Shaping a nanobody to a Sphingomonas acyl-CoA thioesterase

The site on this Sphingomonas acyl-CoA thioesterase mixes methionines and leucines with charged side chains, across strands, helices and loops. A binder has to cover the greasy patches without leaving the charges beside them short of water or partners.

Target sequence: MAFIRQTQVRFAHVDAAGIVFYPRYFEMVNAIVEDLFAACGEDFAELHLRQGKGVPTVNVAIDFTAPSRLGELLDFDLCLMRLGRSALTLGVEARCAGAQRLMGSVTLVRIDLASGASEAWPSDLATRLRNTLMDPAI

Starting nanobody: EVQLQESGGGLVQAGGSLRLSCAASGSTSGIIYTGWYRQAPGKQREVVAVIFADGSTDYVDSVKGRFTISRDNAKNTVYLQMNSLKPEDTAVYYCNVRRMVPGSRSEWGKGTLVTVSS

Backbone model:
């Protein structure tokens, strides 16, 4: 099973017609990326404040395939598209009751905050990311 | 929907080699990765090697330098070349594809047994 989180469409997410305004999806996606790192033992406070590392987003590509409406429950699914030396590309999809609402990708790069230079994923974190994102569904 | 068929498993002596094949048929569009997993008796299934749509690869540390994953797009087939096999590599090996399409996310093969004798 891939990494899944559910988000409710709330009043703050929608325009006057009750349809999600597209930048709100980016906030939802980012929250789930933070949840992924927390599930891997590296929540963002630990990563940034204690370890001095960051994972800035360097690319987002999303196709919006159907509107989402106030009150709906969106299932966001993250999957591993690429795990490089310092980069991580996640596939992202949102569904409502099984019907697709968006799909796309997000790319993060691991950096040292003091120097700003990219650096390799620690081996144990790379293993936890792989296992979490590629967990076999039986 | 995609059907996967593994082949190439068997009994081999330690230090030997095997090549596993995973042939995909059916609707193969939208595949973002194909992976080889293994499950030893009494253990959880673990990822061994993965090849992504862009051709990049990743391996669990215990097989790096010994195993190579590759893809032949013309045959819709992914291979796992296993060299320098050790008894701890004994497991049922499963092929898995992940797709980014409406309705279906993941498909599994039935597995192929690899036994490495000392």
């Amino acid at each position: 099973m891939a990494f899944i989180r559910q988000t409710q469409v709330r009043f703050a997410h929608v325009d006057a017609a009750g349809i999600v305004f597209y930048p709100r999806y980016f906030e939802m996606v980012n929250a789930i990326v933070e949840d992924l790192f927390a599930a891997c033992g590296e929540d963002f406070a630990e990563l940034h404040l204690r370890q001095g590392k960051g994972v800035p987003t360097v690319n987002v590509a999303i196709d919006f395939t159907a509107p989402s409406r106030l009150g709906e429950l969106l299932d966001f699914d993250l999957c591993l598209m690429r795990l490089g030396r310092s980069a991580l590309t996640l596939g992202v999809e949102a569904r409502c009751a099984g019907a697709q609402r968006l799909m796309g990708s997000v790319t993060l790069v691991r950096i040292d905050l003091a120097s700003g230079a990219s650096e390799a994923w620690p081996s144990d974190l790379a293993t936890r990311l792989r296992n979490t994102l590629m967990d076999p569904a039986i | 929907e995609v059907q996967l068929q593994e082949s190439g498993g068997g009994l081999v002596q330690a230090g030997g080699s095997l090549r596993l094949s995973c042939a995909a048929s059916g609707s193969t569009s939208g595949i973002i990765y194909t992976g080889w997993y293994r499950q030893a008796p009494g253990k959880q299934r673990e990822v061994v090697a993965v090849i992504f749509a862009d051709g990049s690869t990743d391996y669990v540390d215990s097989v790096k330098g010994r195993f190579t994953i590759s893809r032949d797009n013309a045959k819709n087939t992914v291979y796992l070349q296993m060299n320098s096999l050790k008894p701890e590599d004994t497991a049922v090996y499963y092929c898995n594809v992940r797709r980014m399409v409406p309705g279906s996310r993941s498909e599994w093969g039935k597995g192929t047994l690899v036994t490495v004798s000392s």

All structures and binding effects here are computed, and none is measured. Numbering runs sequentially along each chain and follows no antibody scheme. Substitutions are always in the nanobody, and each round is compared with the parent sequence, the best design so far.

1. Y33->R, in CDR1, is predicted to improve binding greatly. The tyrosine packs against target L80 and M134. Arginine still lies against L80, but also hydrogen-bonds to its backbone and forms a salt bridge with target D135. A long side chain with a polar tip seems to suit this mixed surface, and R33 enters the parent sequence.

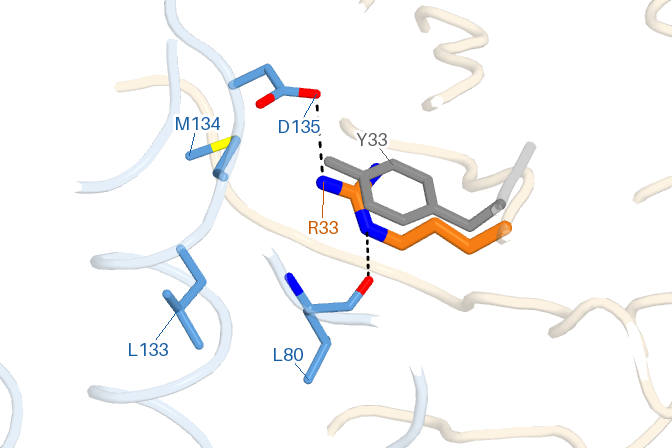
Y33->R beside target L80, M134 and D135, with the old side chain gray, the new one orange and target residues blue. The close-ups each come from a single predicted structure, whose polar contacts are dashed; the text follows the consensus of the predictions, so the two can differ.

2. R33->I + S56->Q + R98->N is expected to hurt badly, and no reliable pose emerges. In the parent, R33 bonds to target L80 and D135, while R98 in CDR3 pairs with target D77 and D135. S56 in CDR2 only grazes the target. Losing both positive charges is a plausible cause, though the three effects cannot be separated.

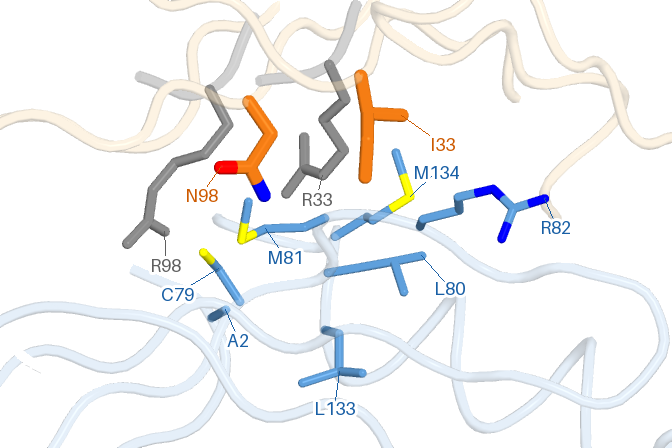
R33->I and R98->N near target C79, L80 and M134.

3. With I32->V + D58->S + M100->S, the modelled interface deteriorates sharply, leaving the placement uncertain. The parent's I32 (CDR1) rests on target M81, its D58 (CDR2) pairs with target R130, and its M100 (CDR3) covers target G91 and M103. The set trims two hydrophobic side chains and removes a charge, and any of these could matter.

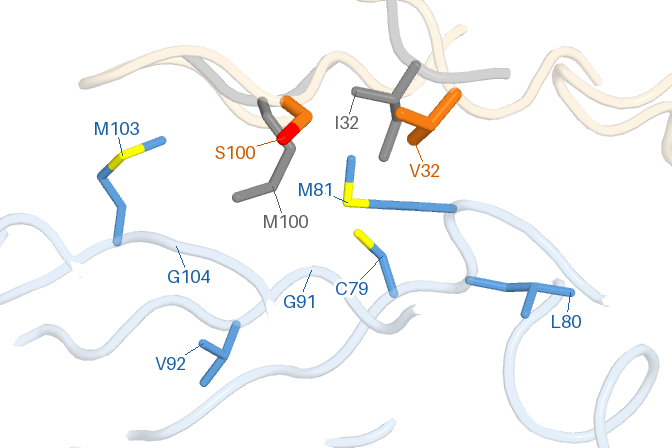
M100->S and I32->V near target M81, G91 and M103.

4. S56->G is predicted to improve binding and is carried forward. Both residues merely brush target R82, so contacts do not explain the gain. Glycine may let CDR2 bend more comfortably.

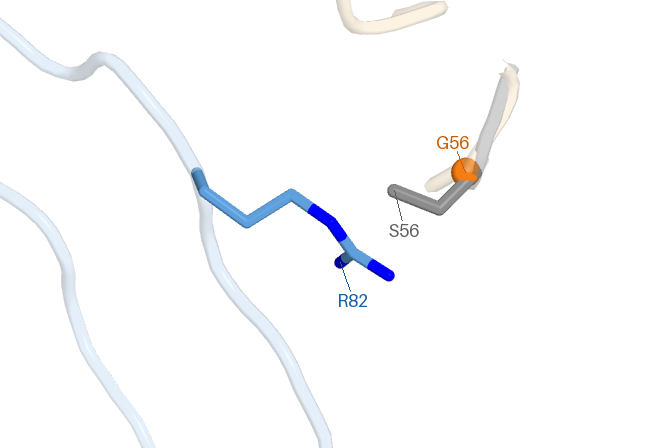
S56->G beside target R82.

5. I32->A is predicted to impair binding severely. Alanine still touches target M81, but the pose shifts. Nanobody R33 loses its packing on target L80 and its salt bridge with D135, while framework Y37 gains contacts with target M134 and P136. Isoleucine's bulk probably helps seat CDR1, so the parent keeps it.

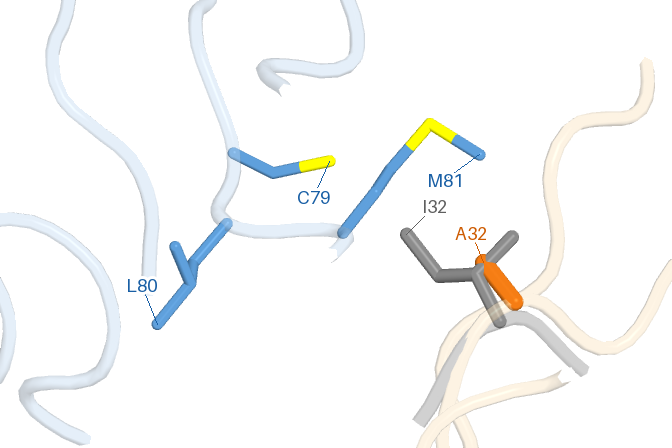
I32->A beside target C79, L80 and M81.

6. R33->N + D58->I + Y59->W is expected to hurt greatly, and the complex cannot be modelled with confidence. Asparagine lacks the reach and charge that R33 offers target L80 and D135, and isoleucine cannot reproduce D58's salt bridge with target R130. Y59, in CDR2, has little contact to lose. The first two changes are the likelier suspects, but neither is tested alone.

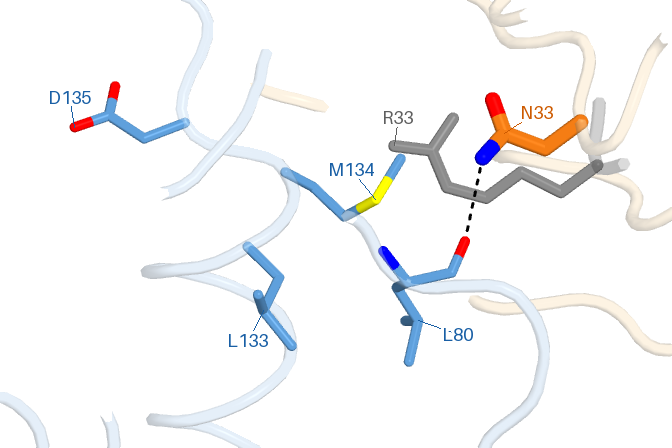
R33->N near target L80, M134 and D135.

7. The modelled interface improves with R98->K + G103->T, both in CDR3. Lysine keeps the packing on target C79 but gives up the salt bridges with D77 and D135. Threonine hydrogen-bonds to target E93 and R95, where glycine bonds only to E93 through its backbone. Nanobody R33 also loses its bridge to D135 and settles on target M134, whose backbone now bonds to nanobody Y37. Those salt bridges therefore look dispensable. Both substitutions are kept, with the credit undivided.

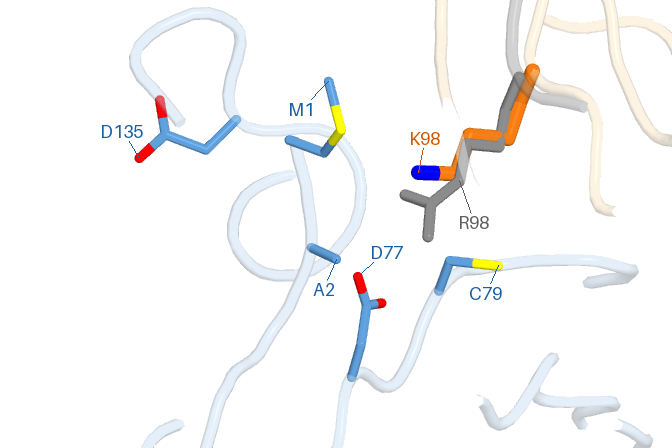
R98->K near target D77, C79 and D135.

8. G56->Y is predicted to impair binding. The ring adds packing on target R82 and G84, but the backbone of nanobody Y59 loses a hydrogen bond to target R130. Fitting an aromatic group here may disturb the rest of CDR2, and the parent sequence is unchanged.

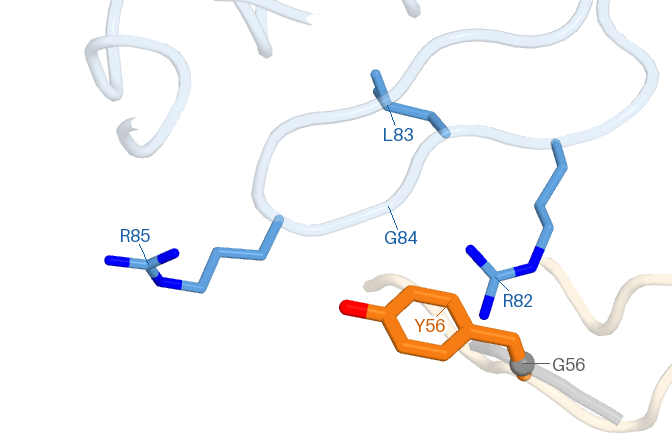
G56->Y beside target R82 and G84.

9. With T103->L, the modelled interface deteriorates. Leucine trades the hydrogen bonds to target E93 and R95 for packing on target Q100, and framework V60 loses contact with target R130. This charged patch seems to prefer a hydrogen-bonding partner to extra hydrocarbon, so threonine stays.

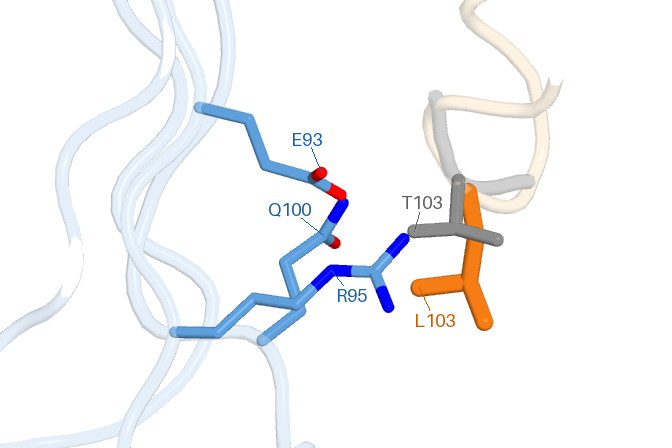
T103->L near target E93, R95 and Q100.

10. R33->L + D58->F + S104->Y is expected to hurt severely, with no trustworthy pose. The hydrophobic replacements at 33 and 58 cannot supply the hydrogen bond to target L80 or the salt bridge with R130. Tyrosine adds bulk in CDR3, where the backbone of S104 bonds to target E93. Lost polar contacts, crowding or both could be responsible.

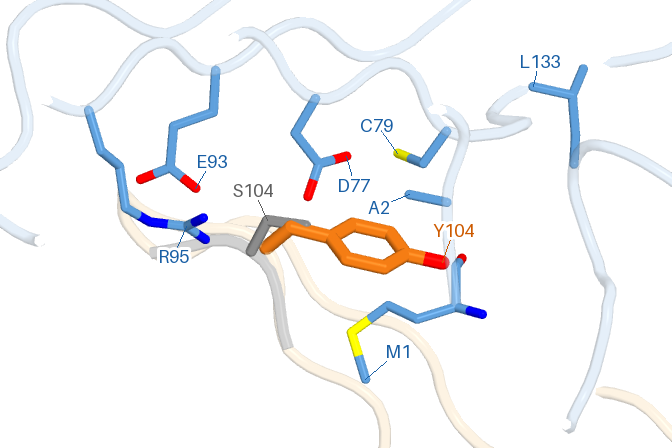
S104->Y near target E93 and R95, with the variant laid onto the parent's pose.

11. F52->L, in CDR2, is predicted to impair binding greatly and leaves the docking uncertain. The phenylalanine spreads across target L80, M81, R82 and L83. Leucine is also hydrophobic, so the broad, flat shape of the ring is probably what this strand needs.

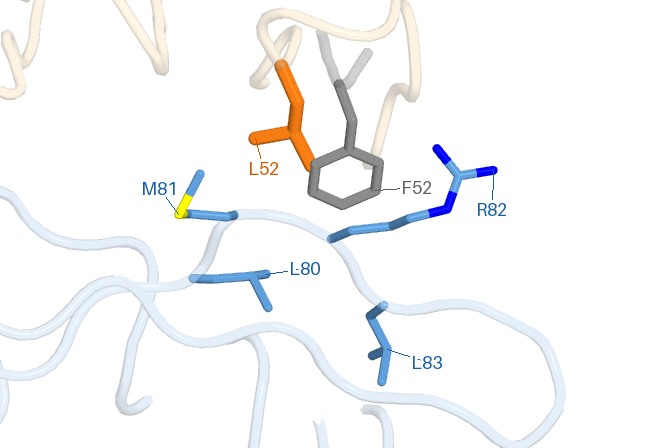
F52->L beside target L80, M81, R82 and L83.

12. For I32->L + F52->Q, the modelled interface deteriorates markedly, again without a dependable pose. Leucine changes the branching of the residue on target M81, and glutamine removes the ring lying along target L80 to L83. Round 11 suggests that losing the ring could suffice, so this says little about leucine at 32.

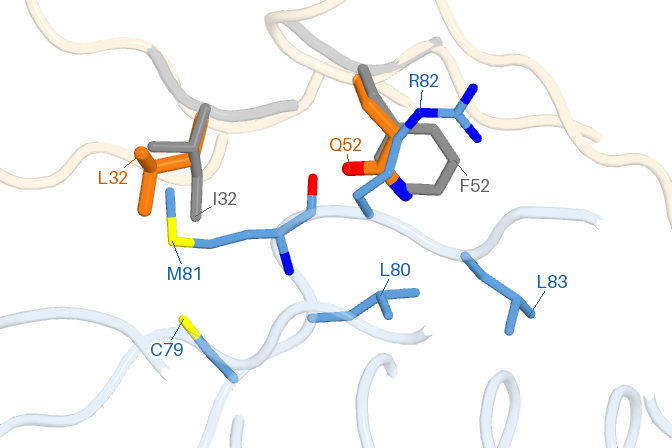
F52->Q and I32->L near target L80 to L83, with the variant laid onto the parent's pose.

13. G56->L + V101->P + T103->G is expected to help, and all three join the parent sequence. Leucine packs on target R82, which glycine hardly reaches. In CDR3, proline packs on target E93 and M103, where valine only skims M103, and it may stiffen the loop. The restored glycine bonds to target E93 through its backbone. Nanobody R33 gains a hydrogen bond to the backbone of target L133, and nanobody M100 reaches target M81, although two CDR3 backbone bonds disappear. No single substitution can claim the gain.

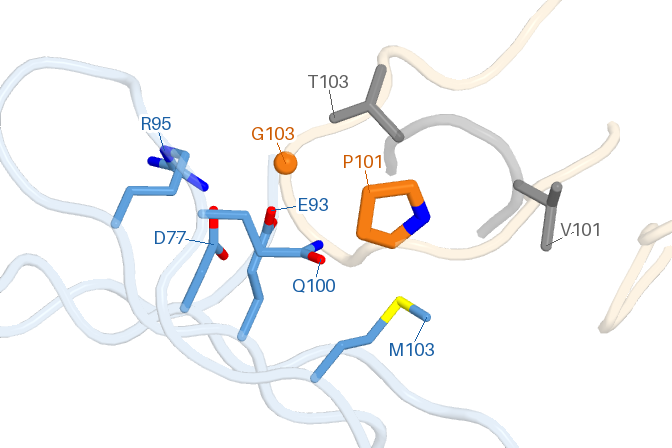
T103->G and V101->P near target E93, R95 and M103, with the previous binder laid onto the new pose.

14. S106->L, in CDR3, is predicted to impair binding greatly. Serine scarcely meets target I138, whereas leucine packs on target D135, and nanobody K98 gains a salt bridge with that aspartate. However, nanobody R33 and Y37 lose their hydrogen bonds to the backbone of target L133 and M134. The new contacts appear to be a poor exchange, and serine is retained.

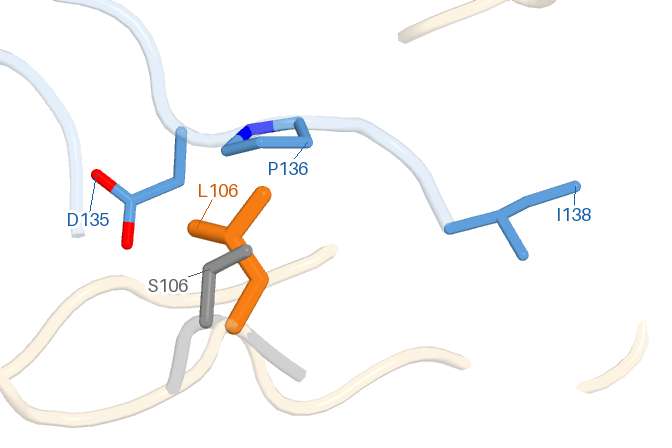
S106->L beside target D135, P136 and I138.

15. With D58->E, the modelled interface deteriorates sharply. The salt bridge with target R130 survives, but nanobody R33 and Y37 lose the same backbone bonds as in round 14, and Y37 leaves target P136. One extra methylene may push the binder out of register, so aspartate remains.

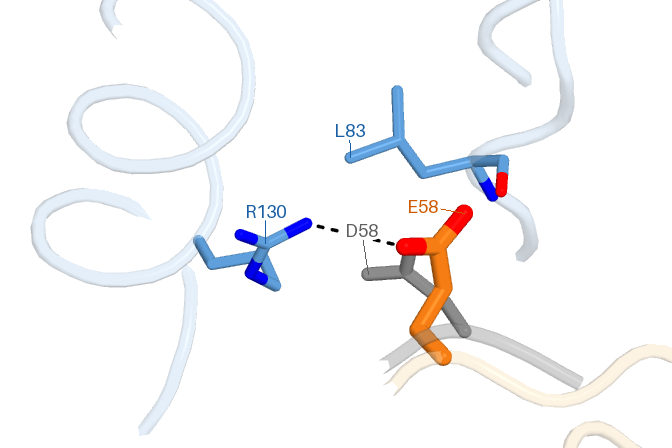
D58->E near target L83 and R130.

16. F52->R + M100->V + P102->L is expected to hurt greatly, and no convincing pose is found. Arginine replaces the ring with a positive charge near target R82. Valine shortens the side chain covering target M81, G91 and M103. Leucine replaces a CDR3 proline that nestles against two target stretches, D77 to C79 and G91 to E93. Losing F52 might be enough, leaving the other two effects unresolved.

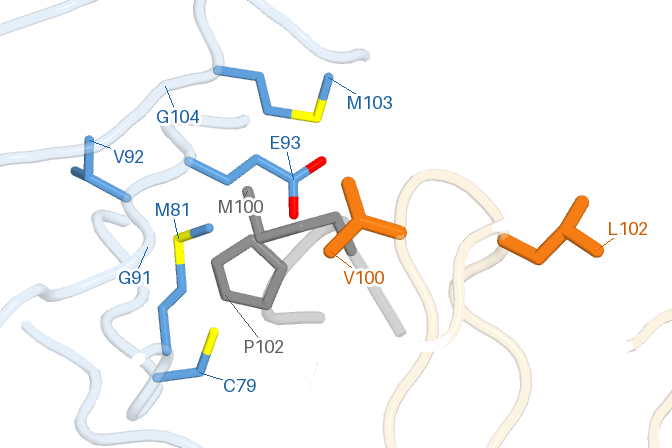
P102->L and M100->V near target C79, G91, E93 and M103, with the variant laid onto the parent's pose.

The best design comes from round 13 and differs from the start by Y33->R + S56->L + R98->K + V101->P. Its interface is modelled with confidence, and its predicted binding is much better than that of the starting nanobody.

Final sequence: EVQLQESGGGLVQAGGSLRLSCAASGSTSGIIRTGWYRQAPGKQREVVAVIFADGLTDYVDSVKGRFTISRDNAKNTVYLQMNSLKPEDTAVYYCNVKRMPPGSRSEWGKGTLVTVSS

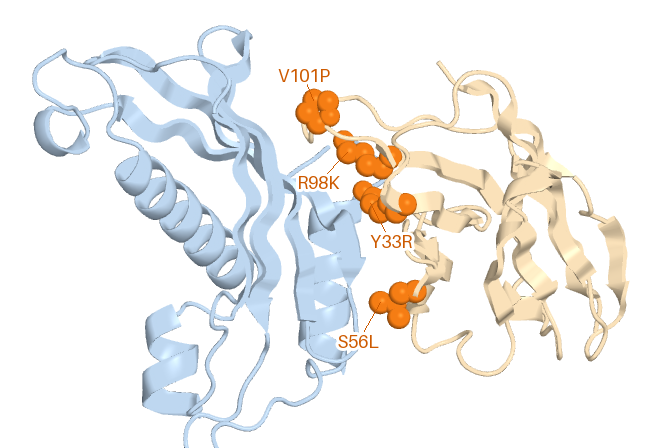
The final complex, with the target pale blue, the nanobody pale orange and side chains that differ from the start as orange spheres.

The predictions favor a binder that covers the target's L80 to L83 strand with an aromatic ring at 52 and meets target M81 with isoleucine at 32. They favor arginine at 33 and tyrosine at 37, hydrogen-bonding to the target backbone at L80, L133 and M134, and a short aspartate at 58 facing target R130. In CDR3, the preferred design packs M100, P101 and P102 against the target's strands, though none is tested alone. Position 103 does well with glycine or threonine, both of which bond to target E93.

The models disfavor shrinking residue 32 to alanine, removing the ring at 52, lengthening the acid at 58, and placing tyrosine at 56 or leucine at 103 or 106. An added contact or a preserved charge is not enough when it unsettles the contacts around it.